Substitutions in a minibinder against an Rhs family protein

The target was an Rhs family protein from Pectobacteriaceae, possibly a single domain of it: MLGGENNYAYAPNPITWIDPLGLAKCPTITRGANGEIASARATVSAADLKTGTAVNSSARDAIKAIGLLGDDAGHIPGKVLGGQGGKGNLFPQLSKINRGDYRMFEKSVRDYISQHGAVDIEWTFKYANGGLRPTGVQYDVYQNGTKILGDFFRNI

The starting binder was: MPLTPAQRRRRRRARLRLGRQARRFARTSTDREVRRFFARLGRRYARAARFGLPAQPADEEDFRQLEEEERQ

Here is the predicted structure of the unmutated complex.
Amino acid sequence: MLGGENNYAYAPNPITWIDPLGLAKCPTITRGANGEIASARATVSAADLKTGTAVNSSARDAIKAIGLLGDDAGHIPGKVLGGQGGKGNLFPQLSKINRGDYRMFEKSVRDYISQHGAVDIEWTFKYANGGLRPTGVQYDVYQNGTKILGDFFRNI
Amino acid sequence: MPLTPAQRRRRRRARLRLGRQARRFARTSTDREVRRFFARLGRRYARAARFGLPAQPADEEDFRQLEEEERQ
């Protein structure tokens, strides 16, 4: 059935991924040839804050299956930024990074959005040897075309 | 529930780290408004760490969530 596996469904246009109630944020994902997440993009507004959801059990299991022992199922845009806990917004992430530097960086992004409005974010995922688990994530935050924040989060 | 001593120490350390991070962003940004914002945020986190108060309303909820996750 093409409706459930439509090629256009894996790359939704910006209008269709915008939560009509402003309750949740789903990034636009670009995948590589092996299905691995290559990049993600999202616009995060003040209305998106506080709408994130915890990782659900089945999504956690699916993500941890391709991770290292002890990995978290980490959000791409974090829960603090309205990120959802479903499989489409998760990647296998070092627990110390997910609960540390990545989360702290996103608190700064949230604080900026609260005062200065919406930002555009781009995540770029790095891999080794055709792997399916990212070895690092470049996290770049833009506002009105200007990069305002960025950091690289090693995942090894 | 009142915070345990360990929770207070952990929150203080996190606030200090967030303050240092914010000051780093202020020093490395080329945008004047971004520099001002993060310089202020860094000072707020440093003060919050010193007095055990939230730098802003959301950070109490953030720490509560983190502490809840660590108990699992």
């Amino acid at each position: 059935m093409l409706g459930g596996e439509n090629n256009y469904a894996y790359a939704p246009n910006p209008i269709t991924w915008i939560d009509p109630l402003g309750l949740a944020k789903c990034p636009t994902i670009t995948r590589g040839a092996n299905g691995e997440i290559a990049s993600a993009r999202a616009t995060v507004s003040a209305a998106d804050l506080k709408t994130g959801t915890a990782v659900n059990s089945s999504a956690r299991d699916a993500i941890k299956a391709i991770g290292l022992l002890g990995d978290d199922a980490g959000h791409i845009p974090g829960k603090v930024l309205g990120g959802q806990g479903g499989k489409g917004n998760l990647f296998p992430q070092l627990s110390k990074i997910n609960r540390g530097d990545y989360r702290m960086f996103e608190k700064s992004v949230r604080d900026y959005i609260s005062q200065h409005g919406a930002v555009d974010i781009e995540w770029t995922f790095k891999y080794a040897n055709g792997g399916l688990r990212p070895t690092g994530v470049q996290y770049d935050v833009y506002q009105n075309g200007t990069k305002i924040l960025g950091d690289f989060f090693r995942n090894i | 529930m009142p915070l345990t001593p360990a929770q207070r120490r952990r929150r203080r350390r996190a606030r200090l780290r967030l303050g240092r991070q914010a000051r780093r962003f202020a020093r490395t940004s080329t945008d004047r408004e971004v520099r001002r914002f993060f310089a202020r945020l860094g000072r707020r986190y440093a003060r919050a760490a010193r007095f055990g108060l939230p730098a802003q309303p959301a950070d109490e909820e953030d720490f509560r969530q983190l502490e809840e996750e660590e108990r699992q």

All structures and outcomes here come from computation, with no laboratory measurement behind them.

The first mutant combined Glu33 to Ala and Phe38 to Trp in the binder's second helix, and was predicted to be severely damaging relative to the starting design. Glu33 had made no steady contact, whereas Phe38 had rested against the target's Tyr112 and Leu149. The mutant could not be placed reliably on the target. The larger indole may have crowded that hydrophobic patch, though the two substitutions were not tested separately.

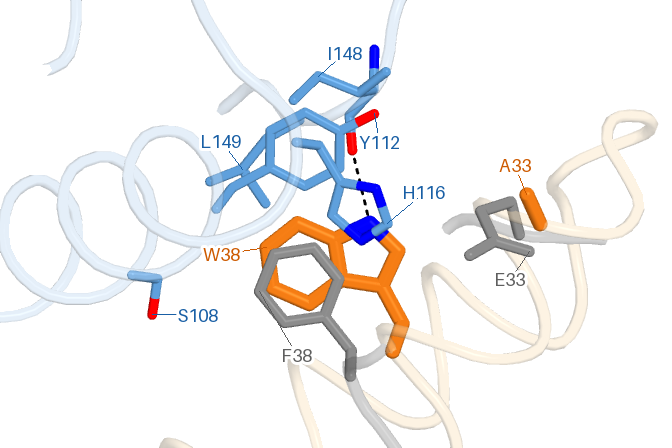
Phe38 to Trp and Glu33 to Ala near the target's Tyr112, His116 and Leu149, with old side chains gray, new ones orange and target residues blue. Each close-up shows one of several predicted models, with close polar atoms joined by dashes; some don't hold up in repeat predictions, and the text doesn't count them.

Glu69 to Gln, in the third helix, was computed to be unfavorable. The glutamate had formed a salt bridge with the target's Arg103, and without it the binder's position became uncertain. Glutamine is almost the same size but neutral, so the negative charge probably mattered.

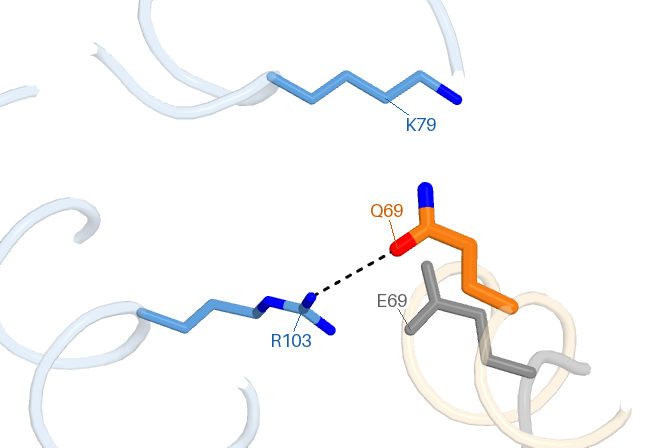
Glu69 to Gln with the target's Lys79 and Arg103.

Next came Glu33 to Val with Phe37 to Glu, a second-helix pair predicted to be damaging. The Phe37 ring had lain against the target's Asp111, Tyr112, Gln115 and His116, and no dependable complex emerged for the mutant. A glutamate would give up that broad packing and bring like charge near Asp111, making it the likelier cause.

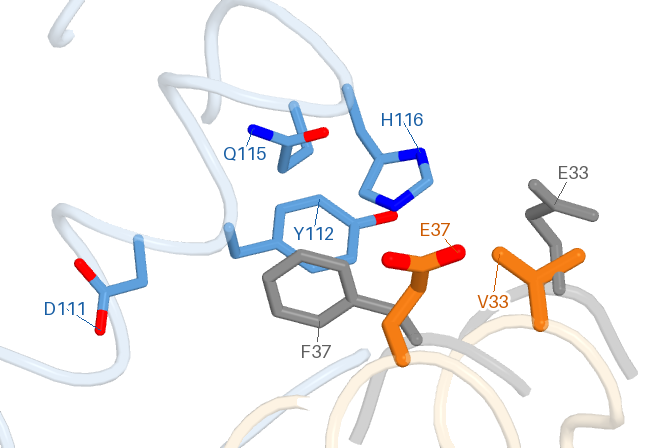
Phe37 to Glu and Glu33 to Val with the target's Asp111, Tyr112, Gln115 and His116.

Arg24 to Lys in the first helix, together with Val34 to Ser in the second, was computed to be highly unfavorable. Arg24 had only grazed the target's Asp151, while Val34 had nestled against its Tyr112 and Ile148. The mutant's placement was unresolved. A hydroxyl may suit that nonpolar spot poorly, but the lysine could also have contributed.

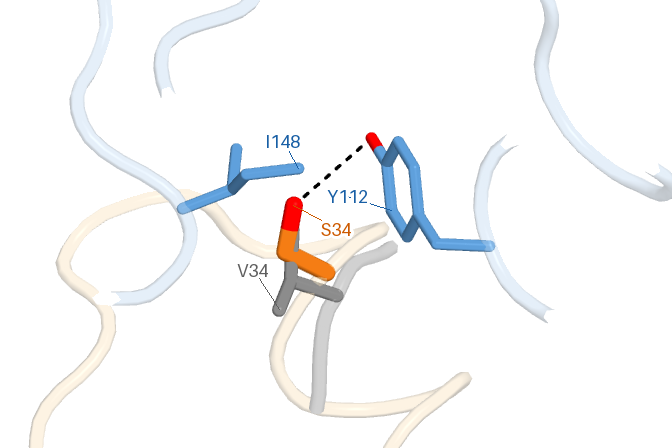
Val34 to Ser beside the target's Tyr112 and Ile148.

Arg40 to Lys in the second helix and Leu66 to Asp in the third were predicted to be strongly advantageous. Leu66 had hardly reached the target's Arg99 and Arg103, but the aspartate lay against Arg103 and formed salt bridges with it and the target's Lys107. Position 40 merely lost a glancing contact with the target's Gln115. Elsewhere, the binder's Glu70 paired with the target's Arg99 and the binder's Arg17 settled against the target's Gly100, while the binder's Gln56 stopped packing against the target's Asp111. An acid facing a basic patch is the most plausible source of the gain. This mutant became the running best.

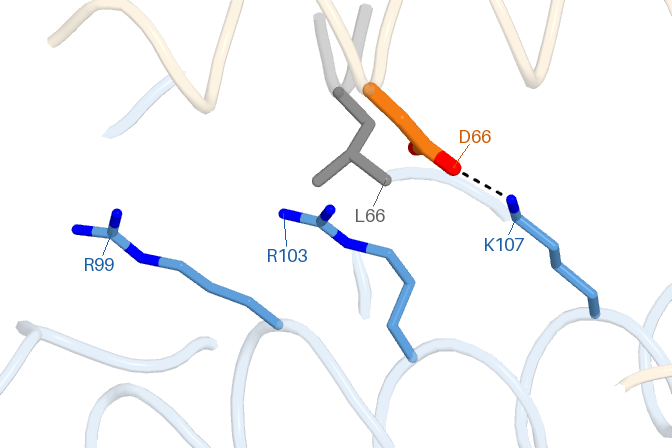
Leu66 to Asp among the target's Arg99, Arg103 and Lys107.

Val34 to Phe, paired with Gln56 to Asn in the loop before the third helix, was computed to be unfavorable. The phenylalanine met the same target residues as valine, Tyr112 and Ile148. Gln56 had hydrogen-bonded to the target's Asp111 in the running best, but the shorter asparagine scarcely reached it. The binder's Gln21 also lost a hydrogen bond to the backbone of the target's Met104. Either extra bulk or shorter reach could have been responsible.

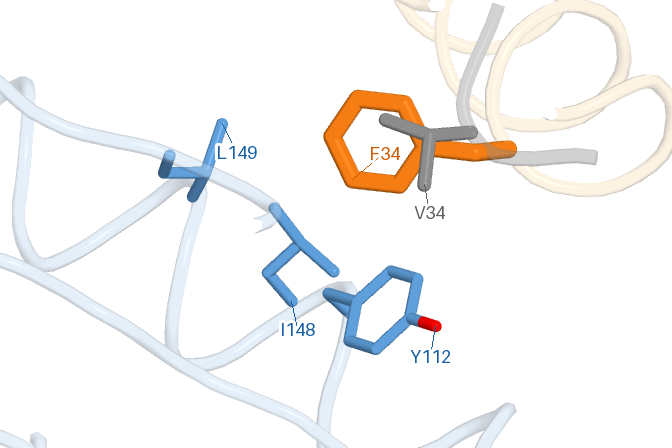
Val34 to Phe with the target's Tyr112, Ile148 and Leu149.

For Phe37 to Arg with Leu41 to Phe, the prediction was severely damaging. These residues sat a helical turn apart, both against the target's Asp111, and the mutant had no trustworthy docked structure. Arginine might have paired with that aspartate, but would be a poor stand-in for a flat ring against the target's Tyr112. Crowding at position 41 was also possible.

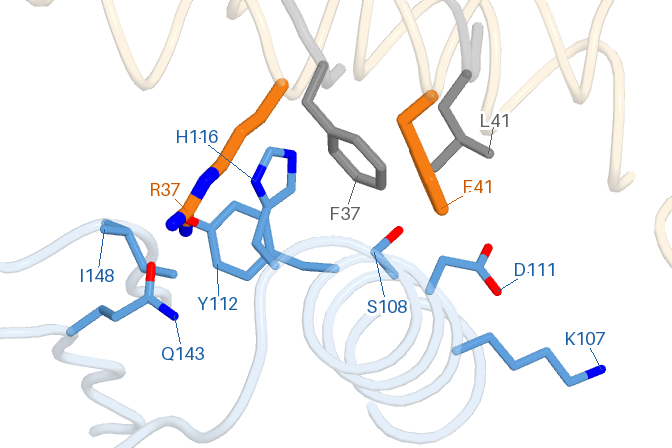
Phe37 to Arg and Leu41 to Phe, laid onto the earlier design's pose, near the target's Asp111, Tyr112 and His116.

Combining Phe37 to Tyr with Asp62 to Tyr was computed to be highly unfavorable. Asp62, in the third helix, had leaned on the target's Lys107 and formed a salt bridge with its Arg110, which a neutral tyrosine cannot do. Position 37 kept a ring but gained a hydroxyl. With the mutant's placement in doubt, the two effects could not be separated.

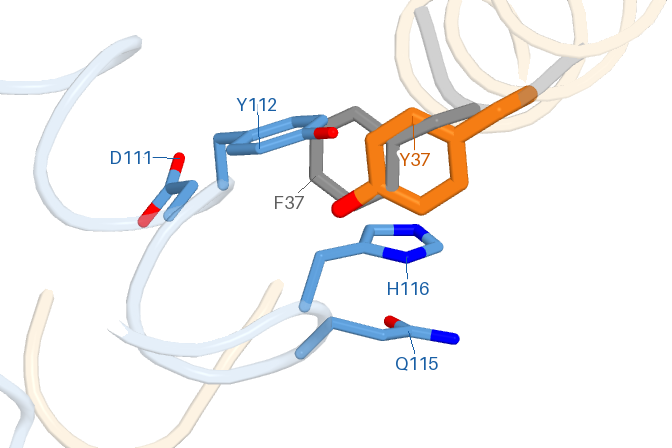
Phe37 to Tyr, laid onto the earlier design's pose, with the target's Asp111, Tyr112, Gln115 and His116.

Leu18 to Asp in the first helix, with Val34 to Trp, was predicted to be very damaging. Leu18 had touched the target's Met104 and Lys107, while the aspartate kept only Met104. Tryptophan added the target's Val109 and Leu149 to valine's partners, and the binder's Asp31 reached the target's Ile148. However, the binder's Arg17 came off the target's Met104, and the binder's Gln21 lost hydrogen bonds to the Met104 backbone and the target's Ser108. A charge beside methionine, or a bulky wedge at position 34, may have unseated the first helix.

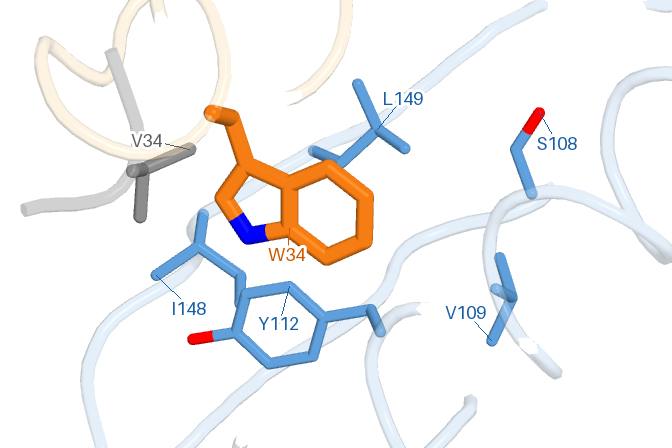
Val34 to Trp among the target's Val109, Tyr112, Ile148 and Leu149.

Val34 to Ala alone was predicted to be advantageous. Alanine gave up the target's Tyr112 and kept its Ile148, but the binder's neighboring residues gained contacts. In the loop between the first two helices, Ser29 hydrogen-bonded to the Ile148 backbone and Asp31 packed against Ile148, while the binder's Leu41 reached the target's Ser108. A small nonpolar side chain seemingly let the binder sit closer, consistent with the poorer serine, phenylalanine and tryptophan mutants. Ala34 joined the running best.

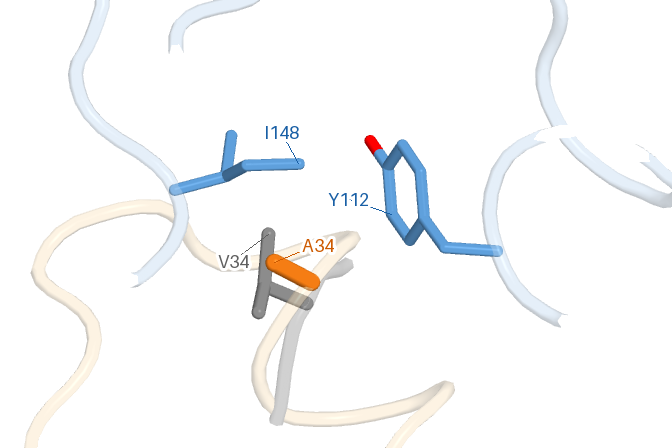
Val34 to Ala beside the target's Tyr112 and Ile148.

Ser29 to Asp with Asp66 to Thr was computed to be strongly unfavorable, and the binding mode became unclear. Each substitution threatened a polar anchor. Aspartate lacks the hydroxyl that may have linked Ser29 to the backbone of the target's Ile148, and threonine cannot replace the salt bridges to the target's Arg103 and Lys107.

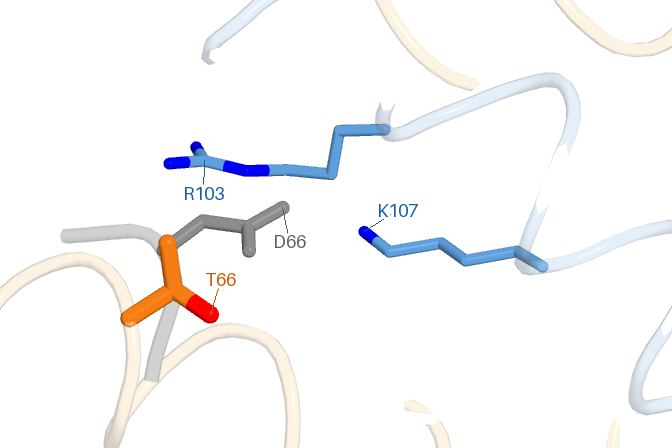
Asp66 to Thr, laid onto the earlier design's pose, with the target's Arg103 and Lys107.

Ala14 to Leu, in the first helix, accompanied Ser29 to Asp in a mutant predicted to be severely damaging. Ala14 had only brushed the target's Met104, and again no reliable complex formed. The recurrence of Asp29 pointed toward the loop's backbone hydrogen bond, although leucine might have been too large.

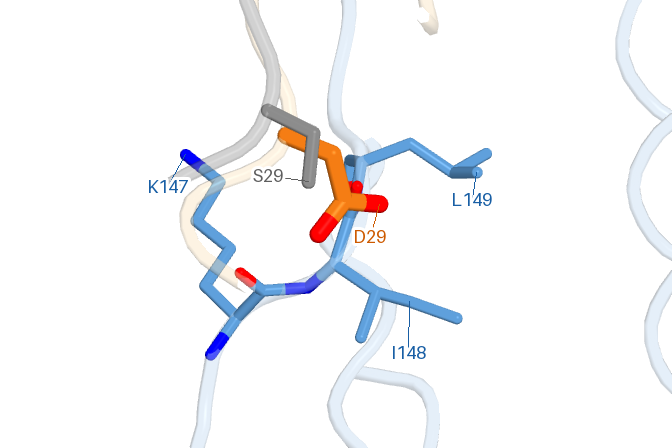
Ser29 to Asp, laid onto the earlier design's pose, near the target's Lys147, Ile148 and Leu149.

Gln21 to Ala in the first helix, with Lys40 to Arg restoring the original residue, was computed to be favorable. Gln21 had packed against the target's Met104 and Phe105 and hydrogen-bonded to their backbone and to its Ser108. Alanine kept just a faint contact with Met104, and Arg40 only skimmed the target's His116. These contacts did not explain the gain, though burying a polar amide can cost more than its hydrogen bonds repay. Both substitutions entered the running best.

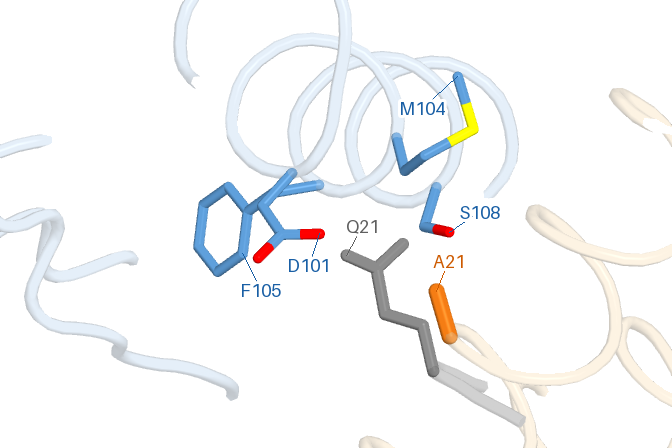
Gln21 to Ala with the target's Met104, Phe105 and Ser108.

On its own, the loop substitution Asp31 to Pro was predicted to be highly damaging. Asp31 had rested on the target's Thr146 and Ile148, and the mutant could not be docked with confidence. Proline restricts the backbone and lacks an amide hydrogen, so it may have distorted the loop where it met the target's strand.

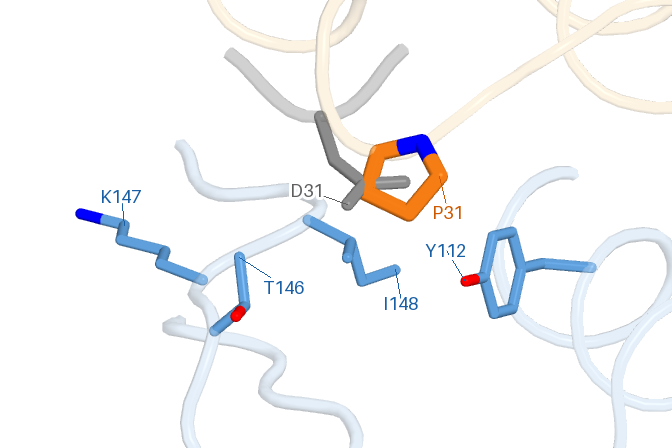
Asp31 to Pro near the target's Thr146, Lys147 and Ile148.

Glu69 to Asp was predicted to be tolerated, with essentially no change. The shorter acid lost the salt bridge to the target's Arg103 and only grazed its Lys79. Taken with the earlier glutamine mutant, this suggested that charge mattered more than the exact pairing, though Asp66 now also engaged Arg103. The running best kept Glu69.

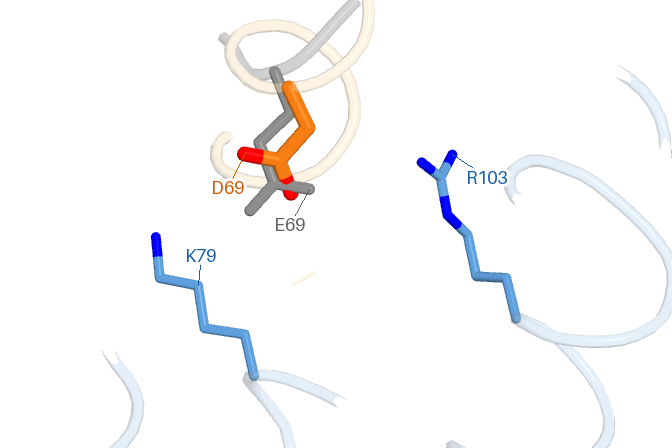
Glu69 to Asp with the target's Lys79 and Arg103.

The single substitution Phe37 to His was computed to be strongly unfavorable, leaving the binder without a well-defined position. Histidine is aromatic, but smaller and more polar. As with glutamate, arginine and tyrosine, the result suggested that the surface around the target's Tyr112 and His116 preferred a wholly nonpolar ring.

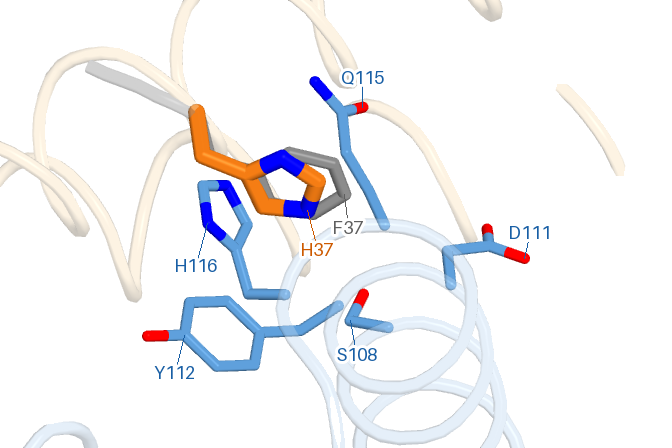
Phe37 to His, laid onto the earlier design's pose, with the target's Asp111, Tyr112, Gln115 and His116.

Phe25 to Ile in the first helix, together with Asp31 to Pro, was predicted to be severely damaging. Phe25 had lain against the target's Phe105, Ser108 and Leu149, and the mutant's placement was unreliable. Since proline alone had done comparable harm, this said little about isoleucine.

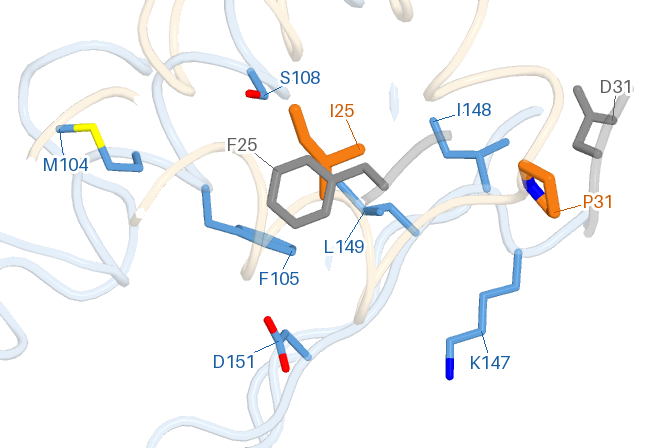
Phe25 to Ile and Asp31 to Pro, laid onto the earlier design's pose, near the target's Phe105, Ile148 and Leu149.

With Thr28 to Ser as its partner, Phe25 to Ile was computed to be highly unfavorable, and no credible complex resulted. Thr28, at the end of the first helix, had made only marginal contact with the target's Leu149. The lost ring was therefore the likelier cause, as a shorter, branched side chain may not span the target's Phe105 and Leu149.

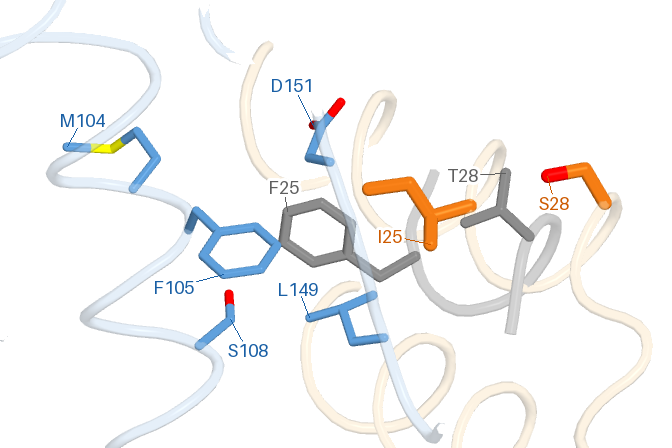
Phe25 to Ile and Thr28 to Ser, laid onto the earlier design's pose, with the target's Phe105, Ser108 and Leu149.

Asp31 to Pro with Ala58 to Glu, in the third helix, was predicted to be very damaging. Ala58 had sat at the fringe of the target's Arg110, where an acid might form a salt bridge. The binder's position was uncertain, however, and the proline could have masked any such effect.

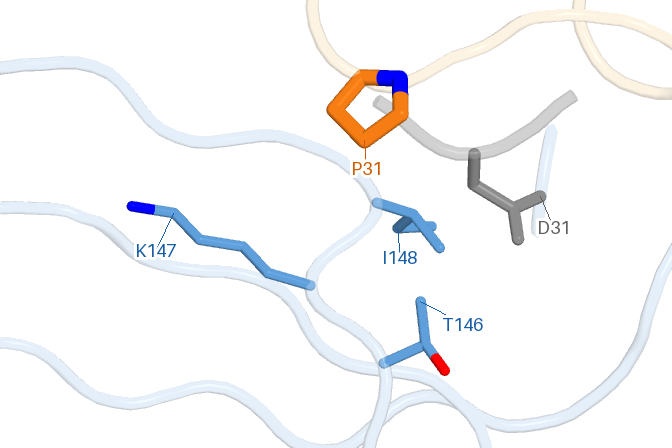
Asp31 to Pro, laid onto the earlier design's pose, near the target's Thr146, Lys147 and Ile148.

The best design overall carried Gln21 to Ala, Val34 to Ala and Leu66 to Asp. It was predicted to be far better than the start, with a confidently modelled interface: MPLTPAQRRRRRRARLRLGRAARRFARTSTDREARRFFARLGRRYARAARFGLPAQPADEEDFRQDEEEERQ

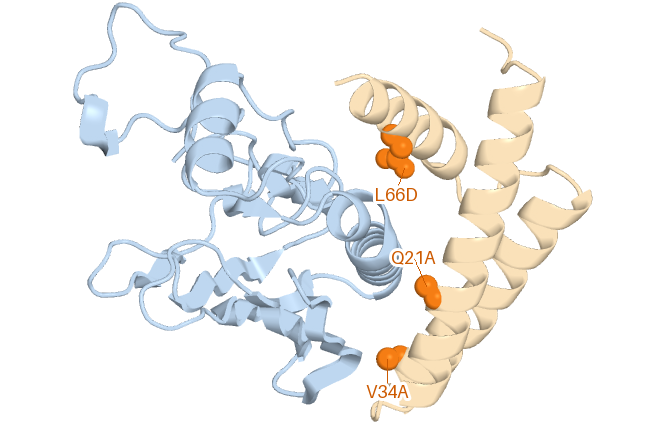
The final complex, with the target pale blue, the binder pale orange and side chains that differ from the start as orange spheres.

The predictions favored a binder with a nonpolar center. The binder's Phe25, Phe37, Phe38 and Leu41 covered the surface around the target's Phe105, Ser108, Tyr112 and Leu149, and the binder's Leu18 lay on the target's Met104. Phenylalanine at 37 and alanine at 34 had the most direct support, while alanine at 21 was favored only as part of a pair. The binder's Ser29 and Asp31 held its loop against the target's strand at Ile148.

Around that center, the predictions favored complementary charge. Acids at binder positions 62, 66, 69 and 70 faced the target's Arg99, Arg103, Lys107 and Arg110. The binder's Arg17 and Arg24 paired with the target's Asp101 and Asp151, and the binder's Tyr45 hydrogen-bonded to the target's Asp111. The clearest things to avoid were proline at 31, a polar side chain at 37 and loss of charge at 69. Paired substitutions also argued, less firmly, against bulk or polarity at 34, aspartate at 18 or 29, replacing Phe25 or Phe38, and removing the acids at 62 or 66.